# Editing a minibinder against a Sphingopyxis McjB domain protein

The target is the microcin J25-processing protein McjB C-terminal domain-containing protein from Sphingopyxis.

Target sequence: MTYQLRPGLSFGFIGERAVLLDLDINRYFLIKAEAAQALRDLIAGTVDAGTIRRLPRPGGRSLLVEGSNGFEPVEAALPGSSVLEAEARVSAHLPFHHALRAQLEASASLRILGIKRSIAAWRRARPVDVGRQLSIETADHARAFALRRADVPIQRSCVPDSLALMRLLWRKGLDADLYFGVRLDPFAAHCWVQAEDYLLSDPLANVLSFSPVFRL

Starting binder: MEKMLPYESLASGKKYTIPISWDLEYDGDIVKAYDKSENTSYYFRLKGDKLILIIQAKPGEIPFFFEDAD

Computed backbone of the complex, before any changes:
Amino acid sequence: MTYQLRPGLSFGFIGERAVLLDLDINRYFLIKAEAAQALRDLIAGTVDAGTIRRLPRPGGRSLLVEGSNGFEPVEAALPGSSVLEAEARVSAHLPFHHALRAQLEASASLRILGIKRSIAAWRRARPVDVGRQLSIETADHARAFALRRADVPIQRSCVPDSLALMRLLWRKGLDADLYFGVRLDPFAAHCWVQAEDYLLSDPLANVLSFSPVFRL
Amino acid sequence: MEKMLPYESLASGKKYTIPISWDLEYDGDIVKAYDKSENTSYYFRLKGDKLILIIQAKPGEIPFFFEDAD
Repeated sequence: MTYQLRPGLSFGFIGERAVLLDLDINRYFLIKAEAAQALRDLIAGTVDAGTIRRLPRPGGRSLLVEGSNGFEPVEAALPGSSVLEAEARVSAHLPFHHALRAQLEASASLRILGIKRSIAAWRRARPVDVGRQLSIETADHARAFALRRADVPIQRSCVPDSLALMRLLWRKGLDADLYFGVRLDPFAAHCWVQAEDYLLSDPLANVLSFSPVFRL
Repeated sequence: MEKMLPYESLASGKKYTIPISWDLEYDGDIVKAYDKSENTSYYFRLKGDKLILIIQAKPGEIPFFFEDAD
């Protein structure tokens, strides 16, 4: 019998615990150490009824369905620096109306479609066969967006701003990773964009306390 | 002098406080408090007489509530 995570779920480990994101119901769930160990056992190949019974059933639903996509946790390189904190002149040019459009598209998508369908739309628009390595161009465009975003008269918000940055990178034939992450004490969630161990969307301090639980 | 309301972390039970001067809005067992100075809403679940933090959110964010998986 082959199992996978139910579609719409993702998770990441935080020490001995885990946090699950369910995009069908827009909830984060804390998975305590015993149940998190059951997830580790499943990943290691111990797939039996005893291990599955140790899993929680958040919202009354099983975490697993029959399938072949597996149940790998979300992981990210530990960020070491931010391109926004480097001494650099802005060599990439980003017109104001491009930054405004990207932000409006992301904000409107989230308002009209909600998070699950917006993520699906972004995934469909993502270019294929584009690397996610840091490059001079990727860093330059991230800085240009950060500079121009300051002029956009829309409340800053990490999810739509990260989606906007991804869209702008894609229009230049570039890519990066978008993460949702959480902090447990006190609970908070954040969304950011990263290429390798370089942050594109945030100063380093904004992300260091968060552990990833979702990747676009 | 400003009185403080206690709240707890879901994950650890660690205790924190917010000022009582923040306006509280109740919707069943959900309590919302708004921090004007940081432009941040705190969402709590009321469990007995305890406030348990379930999310902090900025304007325009959709709060994803944090719960036990049990």

All structures and binding effects described here are computed, and none has been measured at the bench.

## Leu53Met

Leu53Met leaves predicted binding about the same, so the starting design stays. The binder's Leu53 sits on a strand and rests against target Pro186. Methionine only grazes target Phe187, while binder Tyr7 picks up contact with Pro186, so the loss and gain may cancel.

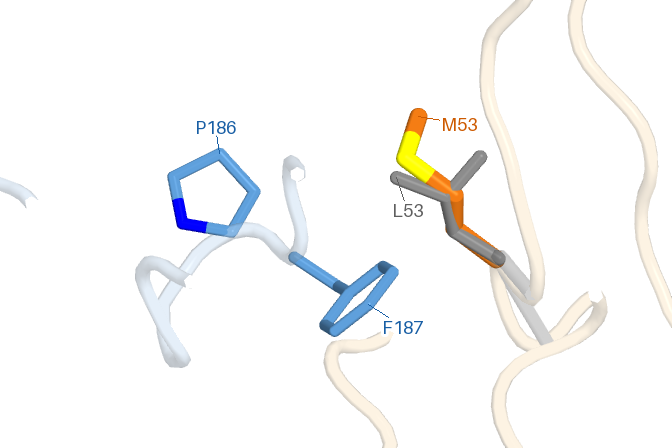
Leu53Met beside target Pro186 and Phe187, with the old side chain gray, the new one orange and target residues blue. These views use one predicted model apiece and draw its polar contacts as dashes; some don't hold up in repeat predictions, and the text doesn't count them.

## Ser12His

Ser12His ranks lower than the starting design. In this binder loop, serine hydrogen-bonds to target Asp185. Histidine touches the aspartate without bonding to it, and binder Ser9 loses its own bond to Asp185, although binder Tyr16 gains one. A small hydroxyl probably fits around this carboxylate better than a ring.

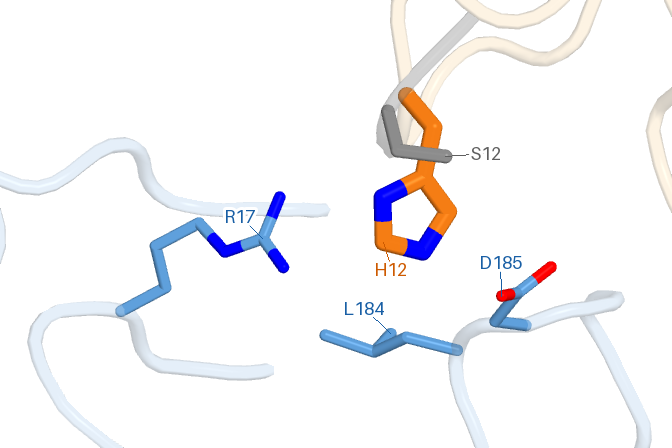
Ser12His with target Arg17, Leu184 and Asp185.

## Ala11Ser

The calculation disfavors Ala11Ser. Like alanine, serine makes a backbone hydrogen bond to target Arg17 and touches target Leu184. It adds a bond to target Asp185, and binder Gly60 gains one to target Ser157. These contacts don't explain the drop, but they show that extra hydrogen bonds need not improve a design.

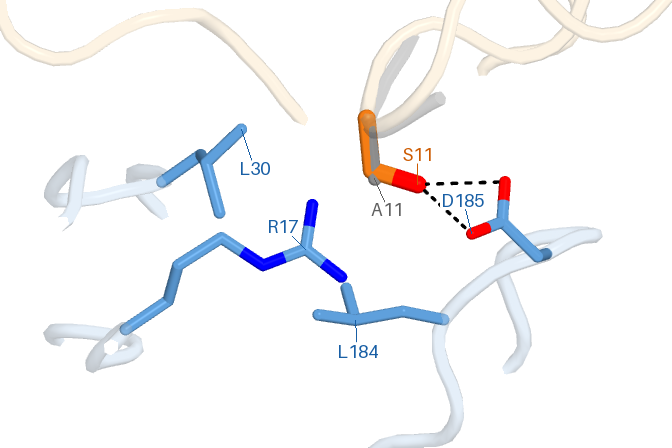
Ala11Ser among target Arg17, Leu30, Leu184 and Asp185.

## Glu61Leu

Glu61Leu is predicted to weaken binding. The binder's loop glutamate brushes target Ser157 and Cys158, and leucine keeps only a faint contact with Ser157. A likely cost is placing a greasy side chain at a polar edge with little to bury it.

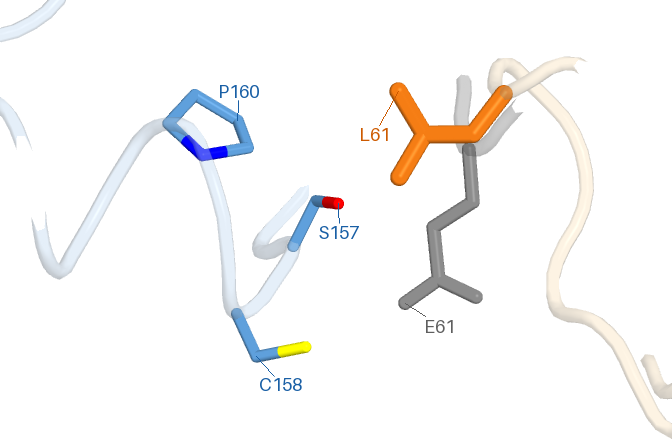
Glu61Leu near target Ser157, Cys158 and Pro160.

## Phe65Asn

Phe65Asn ranks far below the starting design. Binder Phe65 lays its ring against target Arg27 and pairs its backbone with target Tyr28. The mutant cannot be placed reliably on the target, so its contacts are unknown. Plausibly, the broad ring steadies this backbone pairing in a way that small, polar asparagine cannot.

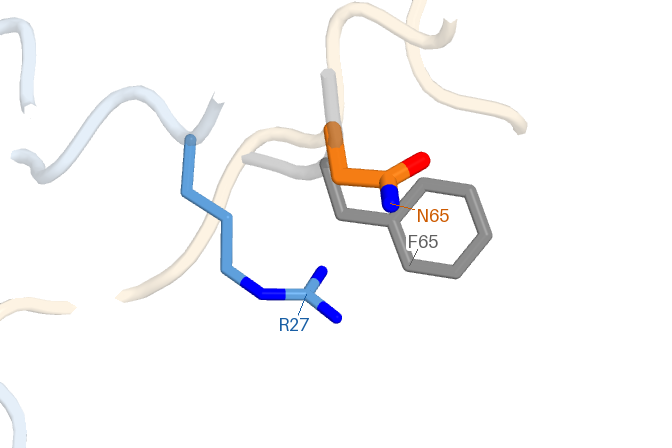
Phe65Asn next to target Arg27.

## Trp22Tyr+Glu61Asp

Trp22Tyr+Glu61Asp is predicted to strengthen binding and becomes the best design so far. Binder position 22 lies in a loop and makes no lasting target contact with either side chain. Asp61 hydrogen-bonds to target Ser157, which glutamate only skimmed. Binder Tyr7, Leu53 and Pro59 also gain contacts with target Pro186, Phe187 and Gln155, respectively.

The shorter acid may be better placed to meet the serine. However, neither edit is tested alone, so the credit belongs to the pair, and both are carried forward.

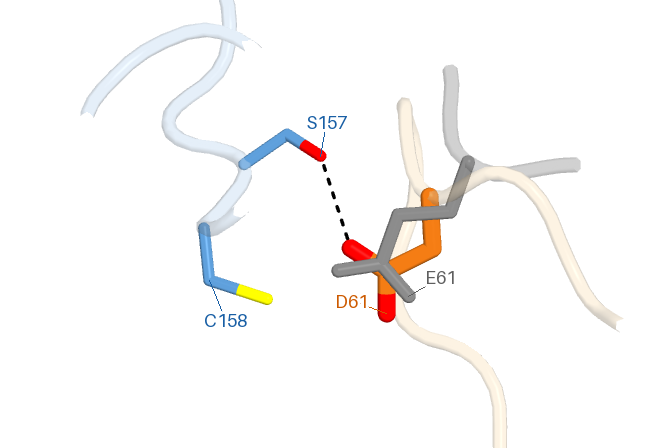
Glu61Asp with target Ser157 and Cys158.

## Tyr16Phe

Adding Tyr16Phe makes essentially no difference to the ranking, and it is not kept. In the best design so far, this strand tyrosine lies against target Pro186 and hydrogen-bonds to the backbone of target Asp185. Phenylalanine loses the bond but touches both residues, suggesting that the ring matters more than the hydroxyl.

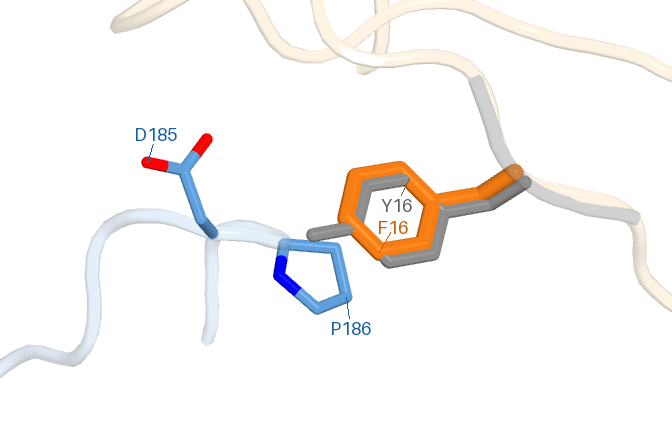
Tyr16Phe beside target Asp185 and Pro186.

## Glu67Ile

Glu67Ile is strongly disfavored by the calculation. On the target, this strand glutamate forms a salt bridge with Arg27, contacts Phe29 and pairs backbones with Tyr28 and Leu30. Isoleucine instead leans on target Tyr28, Leu30 and Phe187, without the salt bridge or backbone bonds. Binder Tyr7, Ser9 and Tyr16 also lose interactions with the target's Leu184 to Pro186 stretch. The charge may help hold the strand in register, which new hydrophobic contacts apparently cannot make up for.

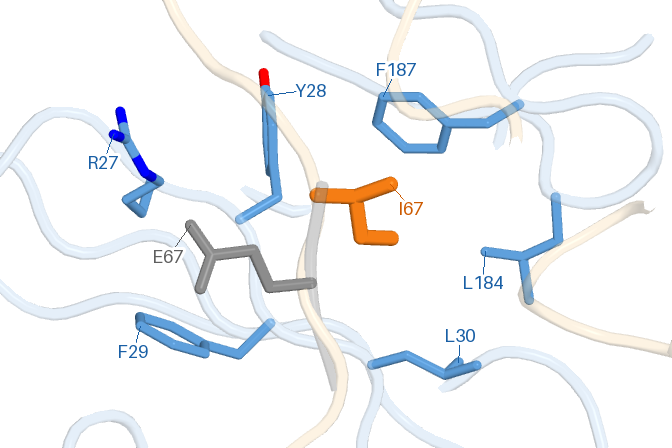
Glu67Ile with target Arg27, Tyr28, Phe29, Leu30 and Phe187.

## Gly60Ser

With Gly60Ser, binding is predicted to weaken sharply. The binder's loop glycine makes only glancing contact with target Gln155 and Ser157. Serine adds a hydrogen bond to Ser157, but binder Pro59 leaves Gln155 and binder Ser9 loses its bond to the backbone of target Leu184. Glycine may permit a turn that other residues adopt poorly.

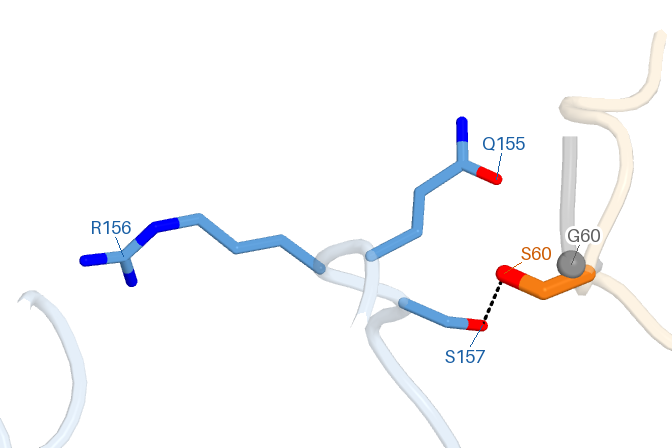
Gly60Ser near target Gln155, Arg156 and Ser157.

## Phe66Leu

Phe66Leu ranks higher and joins the best design so far. From its binder strand, phenylalanine contacts target Tyr28, Leu30, Leu184 and Phe187. Leucine trades Leu184 for target Phe29 and keeps the rest. The gain comes even though binder Ser9 and Tyr16 lose hydrogen bonds to the target backbone. A smaller, branched side chain may settle more comfortably into this hydrophobic patch.

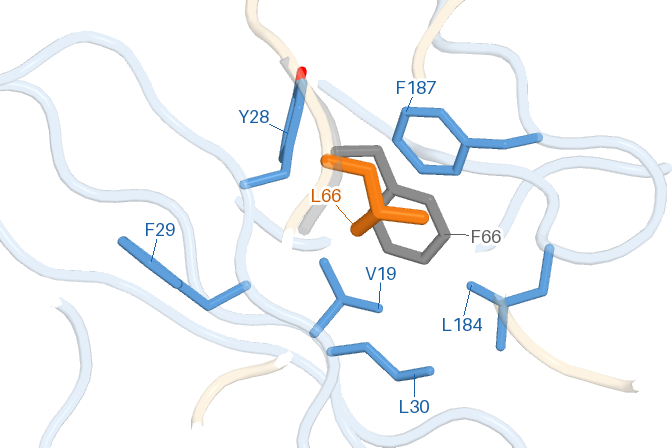
Phe66Leu among target Val19, Tyr28, Phe29, Leu30, Leu184 and Phe187.

## Gly60Phe+Asp61Thr

Gly60Phe+Asp61Thr ranks far lower than the best design so far. The mutant replaces both the flexible glycine and the aspartate that bonds to target Ser157. No trustworthy bound arrangement emerges, so there are no new contacts to interpret, and either edit or both could be responsible.

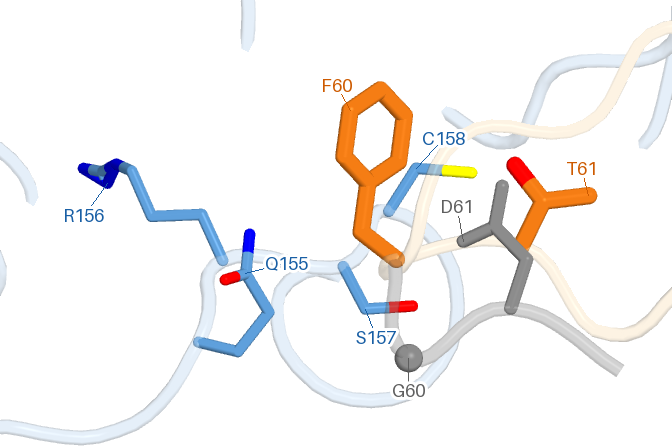
Gly60Phe+Asp61Thr laid onto the earlier design's pose, with target Gln155, Arg156, Ser157 and Cys158.

## Leu10Val

Leu10Val is predicted to weaken binding greatly. Either side chain at this binder loop position only just reaches target Leu30, so direct contacts don't account for the result. Elsewhere, binder Asp61 loses its bond to target Ser157. Valine branches close to the backbone and might disturb the binder's own shape.

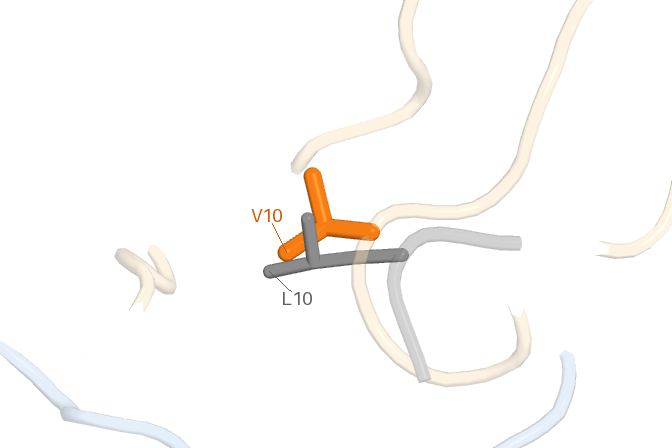
Leu10Val, with no target residue close enough to be drawn.

## Gly60Tyr+Ala69Tyr

The double mutant Gly60Tyr+Ala69Tyr is disfavored by the calculation. Binder Tyr60 makes fuller contact with target Gln155 than glycine does. Near the binder's C-terminus, Ala69 pairs its backbone with target Leu30 and nestles against target Ile31 and Pro56. Tyr69 reaches further, to target Ala35 and Pro58, but gives up that backbone bond. This mutant alone cannot show which edit is costly.

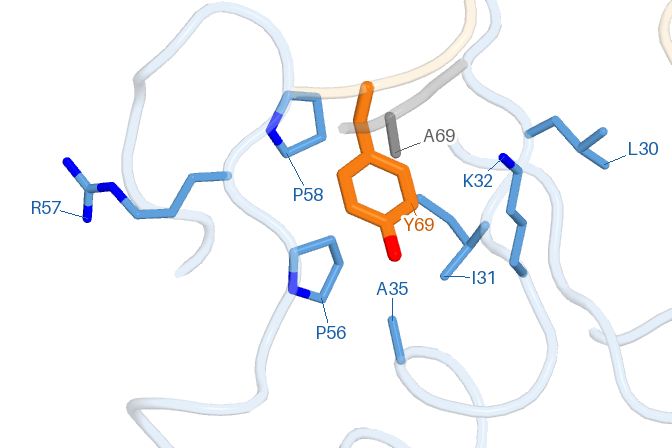
Ala69Tyr in the double mutant, with target Leu30, Ile31, Ala35, Pro56 and Pro58.

## Ala69Tyr

On its own, Ala69Tyr also ranks lower than the best design so far. Tyrosine touches target Leu30, Ile31, Pro56 and Pro58 and bonds to the backbone of target Lys32. Backbone pairing with Leu30 is again lost, as are the bonds from binder Ser9 and Ser12 to target Asp185. Both mutants suggest that bulk here displaces the end of the paired segment.

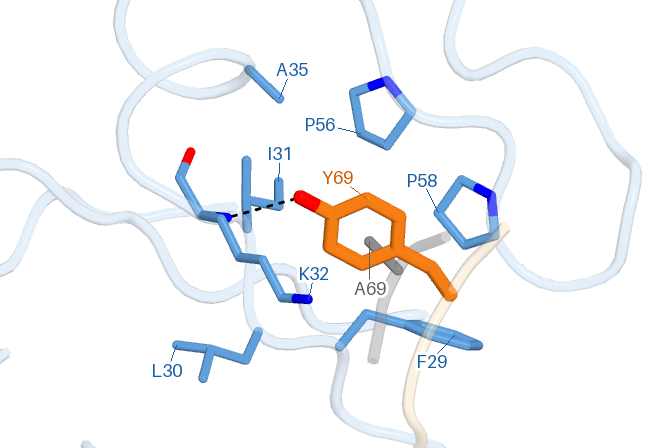
Ala69Tyr alone, with target Leu30, Ile31, Lys32, Pro56 and Pro58.

## Ile55Ala

The calculation favors Ile55Ala, and the edit is kept. This strand isoleucine presses against target Phe187, whereas alanine scarcely reaches it. Meanwhile, binder Ser9 regains its bond to the backbone of target Leu184. Trimming the side chain may give this target loop room to seat better.

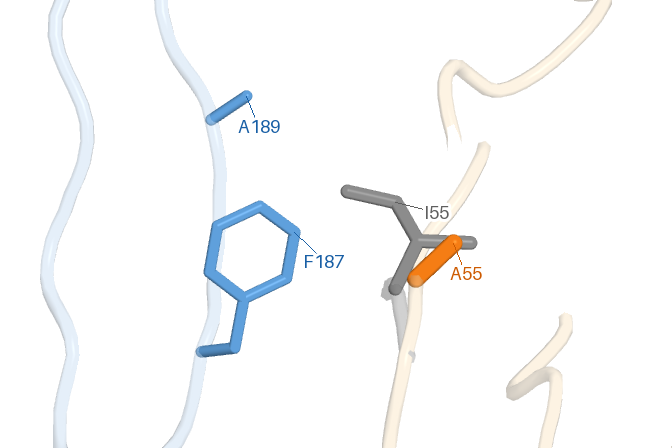
Ile55Ala beside target Phe187 and Ala189.

## What this target wants from a binder

The best design overall carries Trp22Tyr+Ile55Ala+Glu61Asp+Phe66Leu. It ranks far higher than the start, and its interface is predicted with confidence.

Final binder: MEKMLPYESLASGKKYTIPISYDLEYDGDIVKAYDKSENTSYYFRLKGDKLILIAQAKPGDIPFFLEDAD

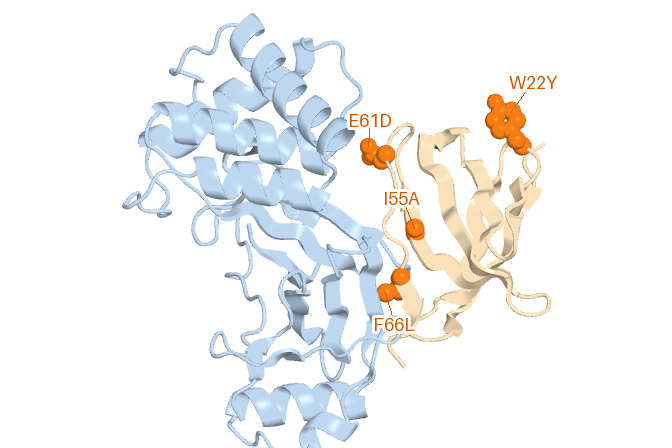
The final complex, with the target pale blue, the binder pale orange and side chains that differ from the start as orange spheres.

The predictions favor a binder that pairs with the target's Tyr28 to Leu30 strand through the backbones of positions 65, 67 and 69. That segment does best with phenylalanine at 65 and glutamate at 67 facing target Arg27, leucine at 66 in the hydrophobic patch, and a small alanine at 69. Binder Phe64, never edited, contacts target Leu21, Asn26, Tyr28 and Ile115.

The other main anchor is the target's Leu184 to Phe187 loop. Here the favored design offers small hydroxyls from Ser9 and Ser12 to target Asp185, and hydrophobic surfaces from Tyr7, Tyr16 and Leu53 to target Pro186. The calculation prefers alanine at binder positions 11 and 55. At the edge, binder Asp61 bonds to target Ser157, though its predicted benefit is seen only alongside Trp22Tyr.

The predictions argue against bulky residues at binder positions 12 and 69, asparagine at 65, and hydrophobic replacements for the acids at 61 and 67. They also favor leaving binder Leu10 and Gly60 alone, however little those residues touch the target.